A proline in a loop of the ribonuclease VapC lay at the heart of the site studied here. It followed two glycines and a valine, and three side chains of the starting nanobody rested against it.

Target sequence: MIYLDSAAVIKMLRREEETPDLIAWLNDHGGVPLVSSVLVEVEVPRALRRAAPQALVGVPAVLGRLYRVEIDAGVRAAAGAYAEPLLRSLHAIHLATAETLARQAGGDFVAFVTYDRRLLEAAKAAGLAVASPGMN

Starting nanobody: QVQLQESGGGLVQAGGSLRLSCAASGYTVSDYVHAWYRQAPGKEREFVAAIFGKGLIFYADSVKGRFTISRDNAKNTVYLQMNSLKPEDTAVYYCAAPRYSGGKPEDYWGQGTQVTVSS

In silico complex, binder last:
């Protein structure tokens, strides 16, 4: 599976500098299931209303291509337990969701995809395979 | 050599059921993820369901509660049980076995099987 955070999902909905490389990378993994947290159902439309309201029309189609994981008690407990004080709450929920899925998927967990540098470093520290296609 | 062959498609009335099969050869199905995708005419290919090697299962929102993915390790086959079929489920259904081994991704696809749901 490929886990996408909200910033990665937004790049699928509006063209940003990294969008061509992200789309090419996803197409190279076309058979790999895409997953995220239910948080993207709130974060993505909220961000697009601020930055690119014309892209809102595409949200149902893009979210429909993702399996979205509920924020259960296990995910909430794990998210609250991260020792890193600069890891923000919504990033902690994404990371905890991805770690839970990686334990269940084993070798079938391909990458945690984010463009936030703190979240990227936290994911690496947690032992997750990471990707940020097009980021320098 | 890795091969995937879908079967079990056909014409069915709305509310009916079909069971699709994805027979795998050249590898063991319990070792890898398998996914079903579908493509209706003039639409992009969309995710339907996946089953992972340790038994984790995902469904698209549009099929959740109606479709069930499973596997039979003895037959080296993945199944998609489709119940309460709707005309909107009409598509070519593809089985995929994506692989990633820390290098290049390798995606294996079947040729597809047609499912047609009449009203």
């Amino acid at each position: 599976m490929i886990y996408l955070d909200s910033a990665a999902v937004i790049k699928m909905l509006r063209r940003e500098e990294e969008t061509p490389d992200l789309i090419a990378w996803l197409n190279d993994h076309g058979g790999v299931p895409l997953v995220s947290s239910v948080l993207v159902e709130v974060e993505v439309p909220r961000a697009l209303r601020r930055a690119a309201p014309q892209a809102l029309v595409g949200v149902p189609a893009v979210l429909g291509r993702l399996y979205r994981v509920e924020i259960d008690a296990g995910v909430r407990a794990a998210a609250g337990a991260y020792a890193e004080p600069l890891l923000r709450s919504l990033h902690a929920i994404h990371l905890a969701t991805a770690e839970t899925l990686a334990r269940q998927a084993g070798g079938d967990f391909v990458a945690f995809v984010t463009y936030d540098r703190r979240l990227l470093e936290a994911a690496k520290a947690a032992g997750l395979a990471v990707a940020s296609p097009g980021m320098n | 050599q890795v091969q995937l062959q879908e079967s079990g498609g056909g014409l069915v009335q709305a509310g009916g059921s079909l069971r699709l099969s994805c027979a795998a050869s050249g590898y063991t199905v319990s070792d890898y993820v398998h996914a079903w995708y579908r493509q209706a005419p003039g639409k992009e290919r969309e995710f339907v369901a996946a089953i992972f090697g340790k038994g984790l299962i995902f469904y698209a929102d549009s099929v959740k509660g109606r479709f069930t993915i499973s596997r039979d390790n003895a037959k080296n086959t993945v199944y998609l049980q489709m119940n309460s079929l709707k005309p909107e489920d009409t598509a070519v259904y593809y089985c995929a076995a994506p692989r990633y081994s820390g290098g290049k991704p390798e995606d294996y696809w079947g040729q597809g099987t047609q499912v047609t749901v009449s009203s």

Nothing was measured at the bench: every structure and every effect on binding was computed. Each variant was compared with the parent sequence, meaning the best design up to that point. Residues are numbered sequentially along each chain, not by an antibody scheme.

## Lys54 to Asn

With binder lysine 54 changed to asparagine, predicted association was strongly disfavored relative to the parent sequence. This CDR2 lysine had only grazed target Arg103, Gln104 and Gly106, yet the variant could not be placed reliably on the target. Such light contacts did not explain the loss.

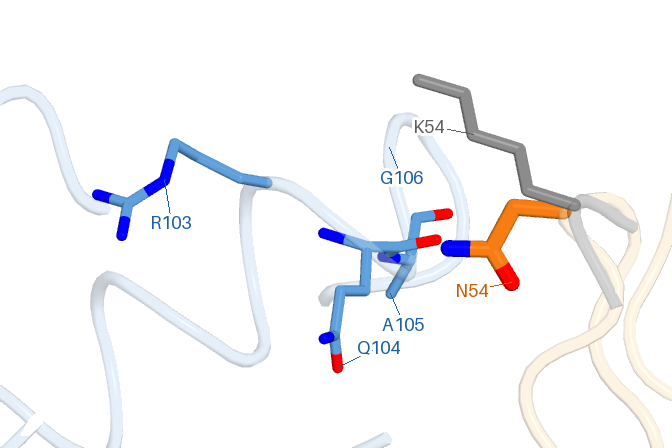
Lysine 54 (gray) to asparagine (orange), overlaid on the parent pose, with target Arg103, Gln104 and Gly106 in blue. Each close-up shows one of several predicted models, with close polar atoms joined by dashes; the text goes by what most predictions agree on, which may be fewer bonds.

## Leu56 to Gln

Swapping leucine 56 to glutamine in the binder's CDR2 was predicted to disfavor binding heavily. The leucine had lain against Gln104 on a target helix, and no dependable pose emerged without it. Glutamine is similar in size but polar, which suggested that a nonpolar surface was useful here.

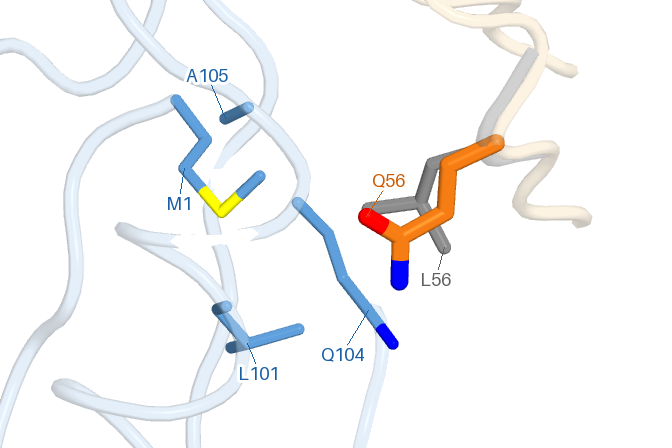
Leucine 56 to glutamine, overlaid on the parent pose, with target Met1, Leu101 and Gln104.

## Ala35 to Trp

Alanine 35 to tryptophan gave what was expected to be a far poorer binder. The CDR1 alanine had sat just within reach of target Gly31 and Pro33. The variant had no well-defined binding mode, plausibly because an indole could not fit where a methyl group had been.

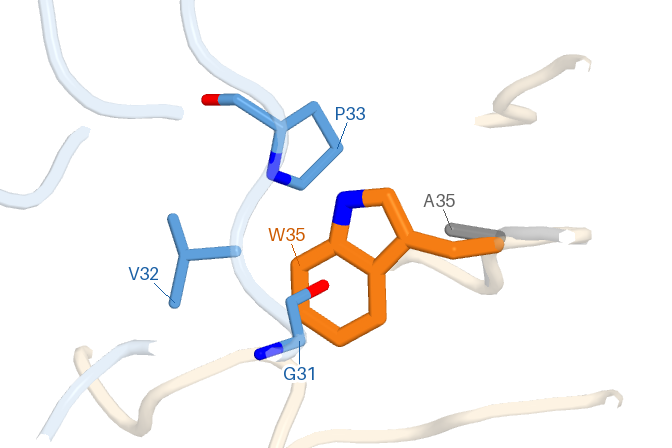
Alanine 35 to tryptophan, overlaid on the parent pose, with target Gly31, Val32 and Pro33.

## Lys54 to Gln and Ala96 to Thr

For the binder carrying lysine 54 to glutamine and alanine 96 to threonine, computed association fell far below that of the parent sequence. Both original residues were marginal contacts, with Ala96 of CDR3 only brushing target Gly31, and the variant's placement was uncertain. The result echoed the earlier loss at position 54, but the two swaps could not be separated.

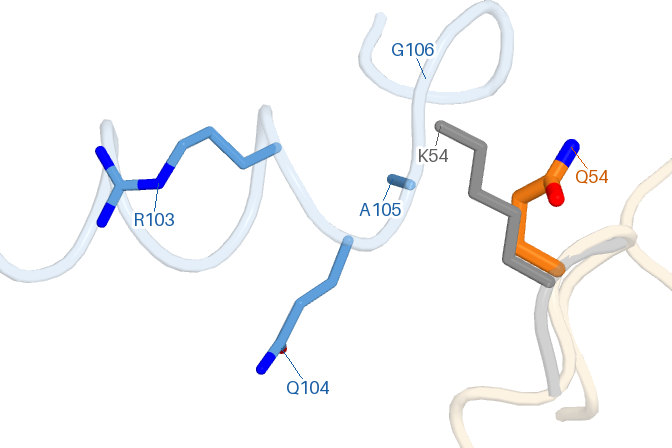
Lysine 54 to glutamine, overlaid on the parent pose, with target Arg103, Gln104 and Gly106.

## Val33 to Arg

Valine 33 to arginine in the binder's CDR1 strongly disfavored modelled binding. The valine had packed against target Pro33 and Asp108, while its backbone hydrogen-bonded to that aspartate. Despite the nearby acid, arginine yielded no convincing complex, perhaps because a long, charged chain fitted poorly against the proline ring.

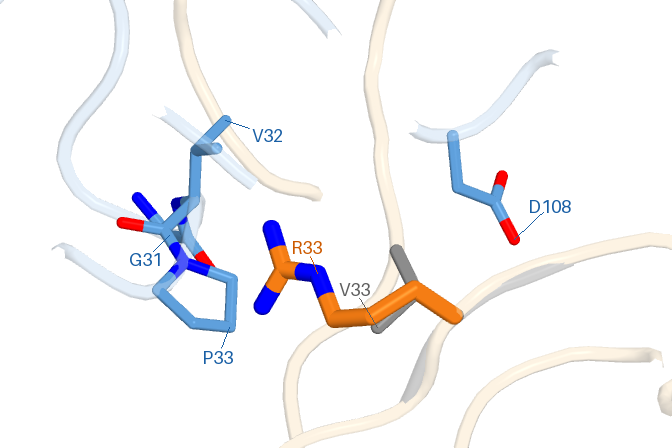
Valine 33 to arginine, overlaid on the parent pose, with target Val32, Pro33 and Asp108.

## Val33 to Lys

Valine 33 to lysine was predicted to make a much poorer binder. No trustworthy arrangement replaced the valine's contacts with target Pro33 and Asp108. Taken together, the two basic swaps implied that compact, nonpolar packing mattered more at this position than complementary charge.

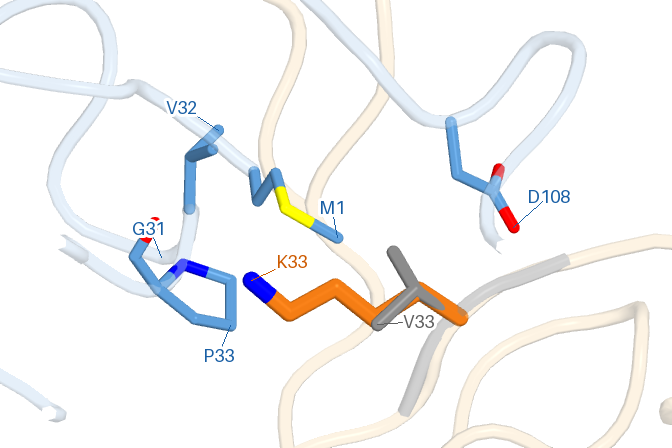
Valine 33 to lysine, overlaid on the parent pose, with target Met1, Pro33 and Asp108.

## Phe58 to Trp

With binder phenylalanine 58 changed to tryptophan, predicted association was sharply disfavored. The CDR2 phenyl ring had nestled among target Met1, Val35, Tyr67 and Leu101, a hydrophobic patch built from strands and a helix. The variant found no clear pose, so the larger ring may have exceeded the available room.

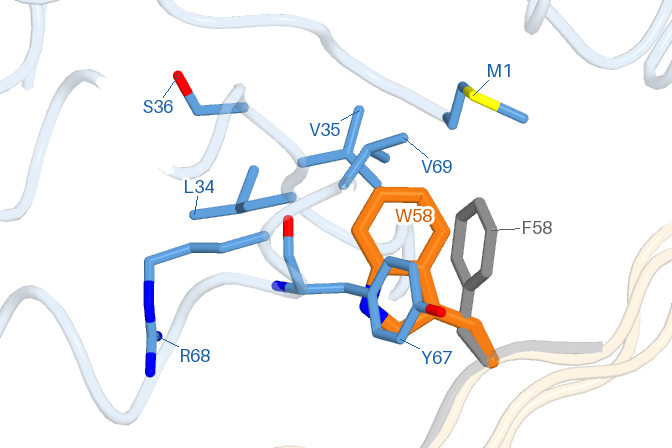
Phenylalanine 58 to tryptophan, overlaid on the parent pose, with target Met1, Val35 and Tyr67.

## Asp107 to Phe

Aspartate 107 to phenylalanine in the binder's CDR3 greatly weakened computed binding, leaving the starting nanobody as the parent sequence. The aspartate had hydrogen-bonded to the backbone of target Gly30 and Gly31, whereas the variant could not be positioned with confidence. A rigid, nonpolar ring was probably a poor neighbor for these peptide groups.

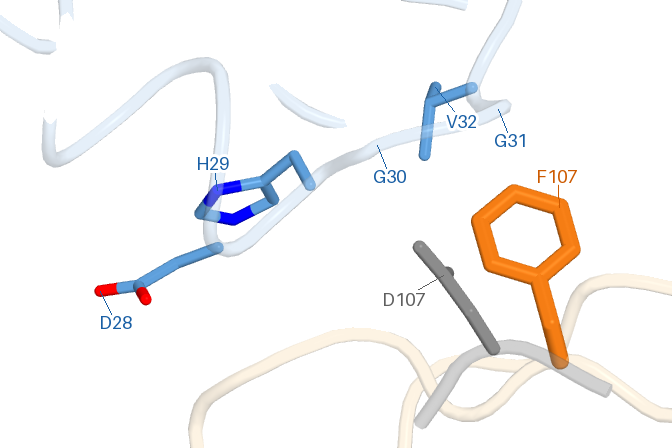
Aspartate 107 to phenylalanine, with target His29, Gly30 and Gly31.

## Tyr100 to Leu

Tyrosine 100 to leucine gave a better predicted binder, which became the parent sequence. The CDR3 tyrosine had leaned on target His29 and Val110, but the leucine made no persistent contact with the target in this variant. The contacts therefore did not account for the gain.

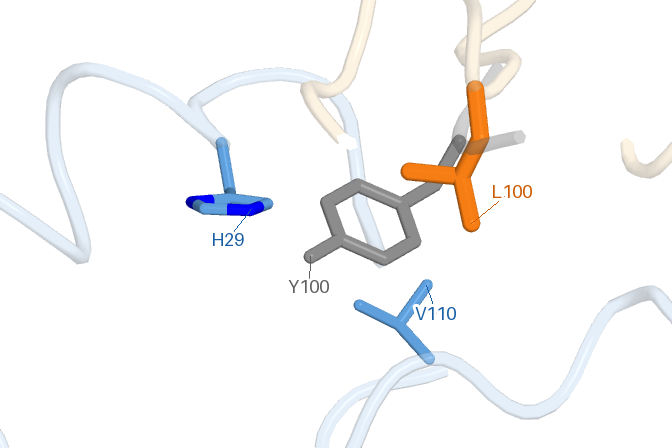
Tyrosine 100 to leucine, with target His29 and Val110.

## Ala50 to Met and Asp107 to Ser

For the binder carrying alanine 50 to methionine and aspartate 107 to serine, modelled association was far less favorable, and neither swap was kept. Binder Ala50 had packed against target Pro33, and Asp107 had bonded to the target's glycine pair. No reliable complex was obtained. Methionine may have crowded the proline, or serine may have fallen short of the backbone, but neither was tested alone.

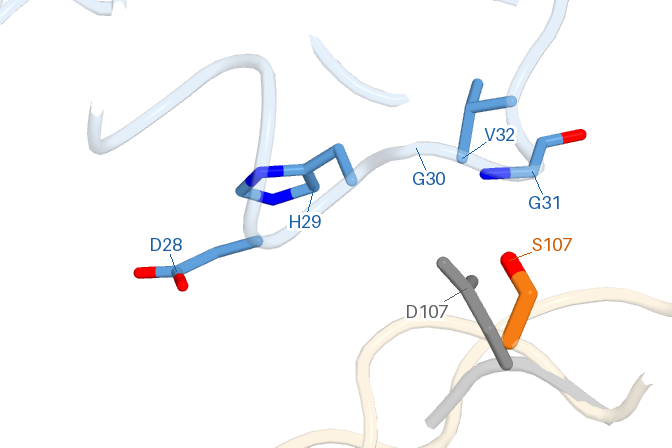
Aspartate 107 to serine, overlaid on the parent pose, with target His29, Gly30 and Gly31.

## Gly53 to Arg and Asp107 to Arg

Together, glycine 53 to arginine and aspartate 107 to arginine in the binder favored predicted binding, and both joined Leu100 in the parent sequence. The CDR2 glycine had offered target Asp108 only a backbone hydrogen bond. Arg53 kept that bond, packed against the aspartate, formed a salt bridge with it and hydrogen-bonded to the backbone of target Gly107. Binder Arg107 gave up the bonds to the glycine pair and had no steady partner.

Contacts also shifted elsewhere. Binder Phe47 left target Pro33 for Tyr67 and gained a backbone-to-backbone hydrogen bond with target Gly64, while binder Glu44 met target Ala61. Binder Val33 lost its hydrogen bond to target Asp108, and binder Asp61 its salt bridge with target Arg68. The new charge pair was a plausible source of the gain, though neither swap could be credited separately.

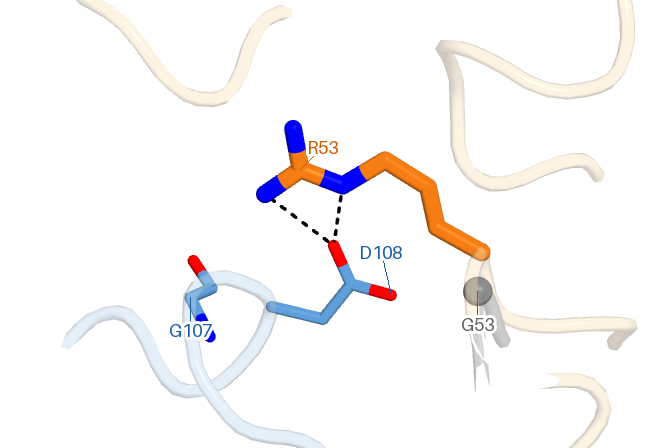
Glycine 53 to arginine, with target Gly107 and Asp108.

## Phe52 to Met and Arg53 to Lys

Phenylalanine 52 to methionine, combined with arginine 53 to lysine, was expected to give a far poorer binder and was not retained. Binder Phe52 had spanned target Met1, Pro33 and Asp108, next to the arginine's salt bridge. The swaps preserved hydrophobicity and charge, yet the pose became indeterminate. The flat shape of the ring, the guanidinium group or both may have mattered.

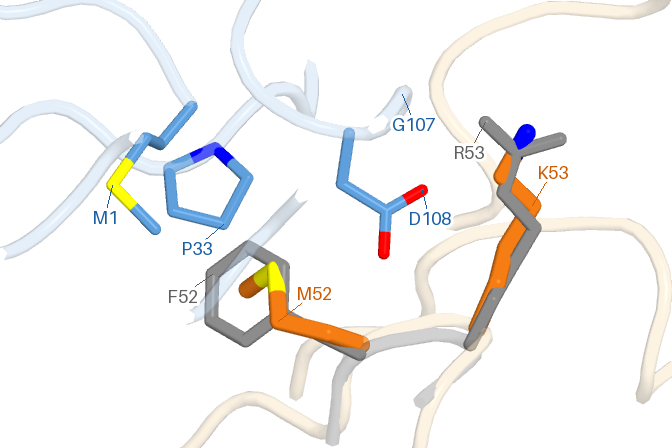
Phenylalanine 52 to methionine and arginine 53 to lysine, with target Met1, Pro33, Gly107 and Asp108.

## Arg53 to His

With binder arginine 53 changed to histidine, computed association was strongly disfavored, and the parent sequence stood. The arginine had engaged target Gly107 and Asp108, but the variant lacked a credible pose. Histidine is shorter and mostly neutral, so it probably could not sustain the salt bridge. This isolated arginine's advantage over histidine, though not over the original glycine.

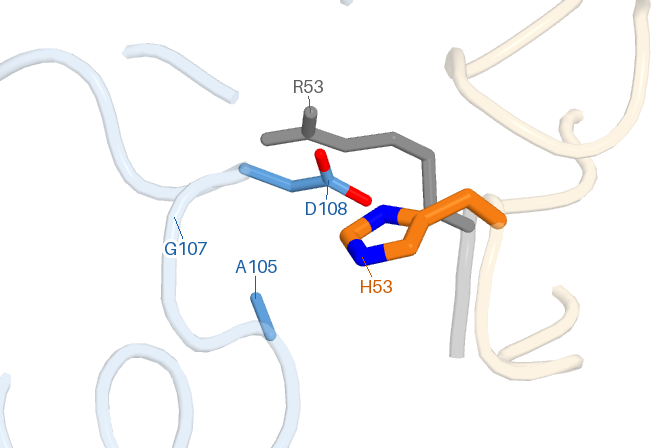
Arginine 53 to histidine, overlaid on the parent pose, with target Ala105, Gly107 and Asp108.

## Pro98 to Asn

Proline 98 to asparagine in the binder's CDR3 favored modelled binding and was carried forward. The proline had rested on target Gly31 and Val32. Asparagine still packed against Val32 and hydrogen-bonded to the Gly31 backbone, which a proline side chain cannot do.

Binder Pro105 also gained contact with target His29, and binder Arg107 bonded to the backbone of target Asn27. In exchange, binder Arg53 lost its bond to target Gly107, binder Tyr108 left target Gly30, and binder Asp61 approached the like charge of target Glu41. A better fit of CDR3 along the target loop may have outweighed these costs.

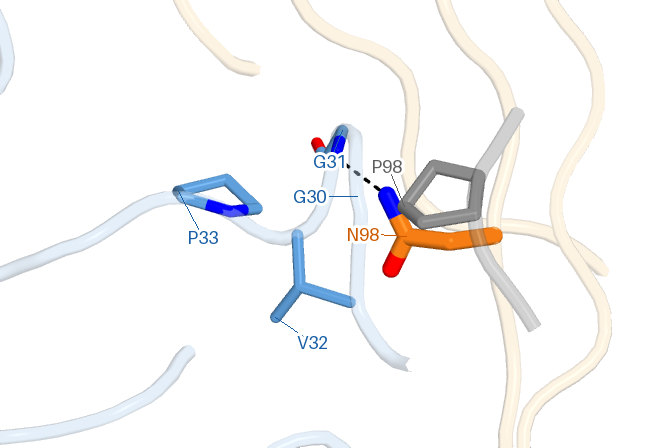
Proline 98 to asparagine, with target Gly30, Gly31 and Val32.

## Pro105 to Leu

Proline 105 to leucine produced a better predicted binder and was kept. The CDR3 proline had touched only target His29, whereas leucine reached Val32 as well, probably burying more nonpolar surface. Binder Asp61 regained its salt bridge with target Arg68, and binder Arg107 traded its bond to the backbone of target Asn27 for one to Gly30. Binder Glu44 parted from target Ala61, and binder Asn98 lost its bond to target Gly31, suggesting that this bond was dispensable.

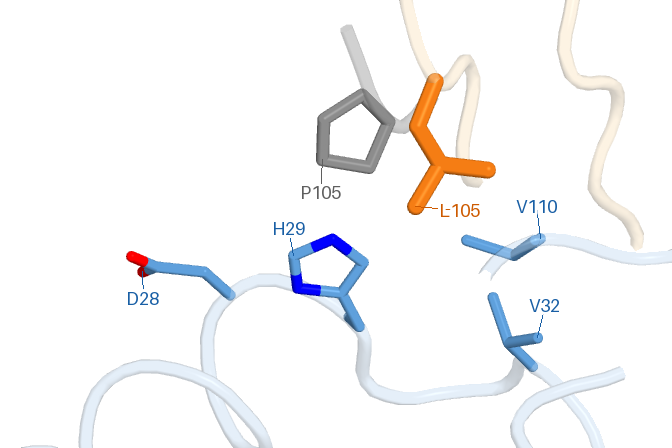
Proline 105 to leucine, with target Asp28, His29, Val32 and Val110.

## The resulting interface

The best design overall carried Arg53, Asn98, Leu100, Leu105 and Arg107. Its interface was modelled with confidence, and its predicted binding ranked far above that of the starting nanobody.

Final nanobody: QVQLQESGGGLVQAGGSLRLSCAASGYTVSDYVHAWYRQAPGKEREFVAAIFRKGLIFYADSVKGRFTISRDNAKNTVYLQMNSLKPEDTAVYYCAANRLSGGKLERYWGQGTQVTVSS

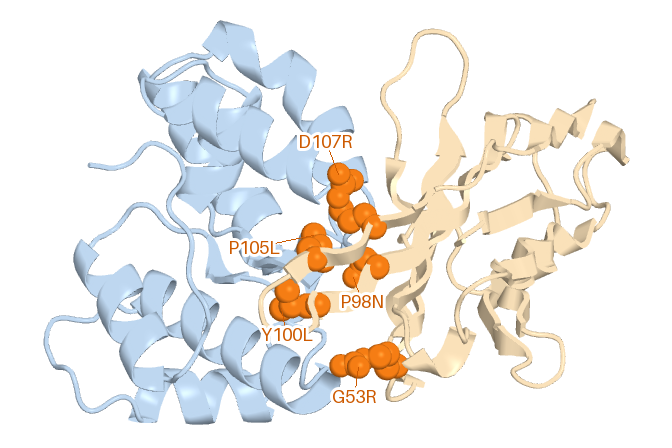
The whole final complex, with the target pale blue, the binder pale orange and the side chains that differ from the start as orange spheres.

The predictions favored a closely fitted nonpolar center. Binder Val33, Ala50 and Phe52 surrounded target Pro33, while binder Phe58 covered the patch around target Met1 and Val35. Beside this center, they favored arginine at binder position 53, paired with target Asp108. The framework also took part, with binder Tyr37 and Trp109 against the target's glycine pair and binder Phe47 against target Gly64, Arg65 and Tyr67.

In CDR3, the favored residues were Asn98 against target Val32, Leu105 against target His29 and Val32, and Leu100, which reached target Val110 in the final complex. Binder position 107 appeared to suit a side chain able to hydrogen-bond to the target backbone, as the final arginine did at Asp28 and Gly30.

The predictions argued against long basic side chains at binder position 33, tryptophan at 35 or 58, histidine at 53, asparagine at 54, glutamine at 56 and phenylalanine at 107. On the whole, they favored preserving the size and shape of the side chains around the target's proline and seeking a better fit along CDR3.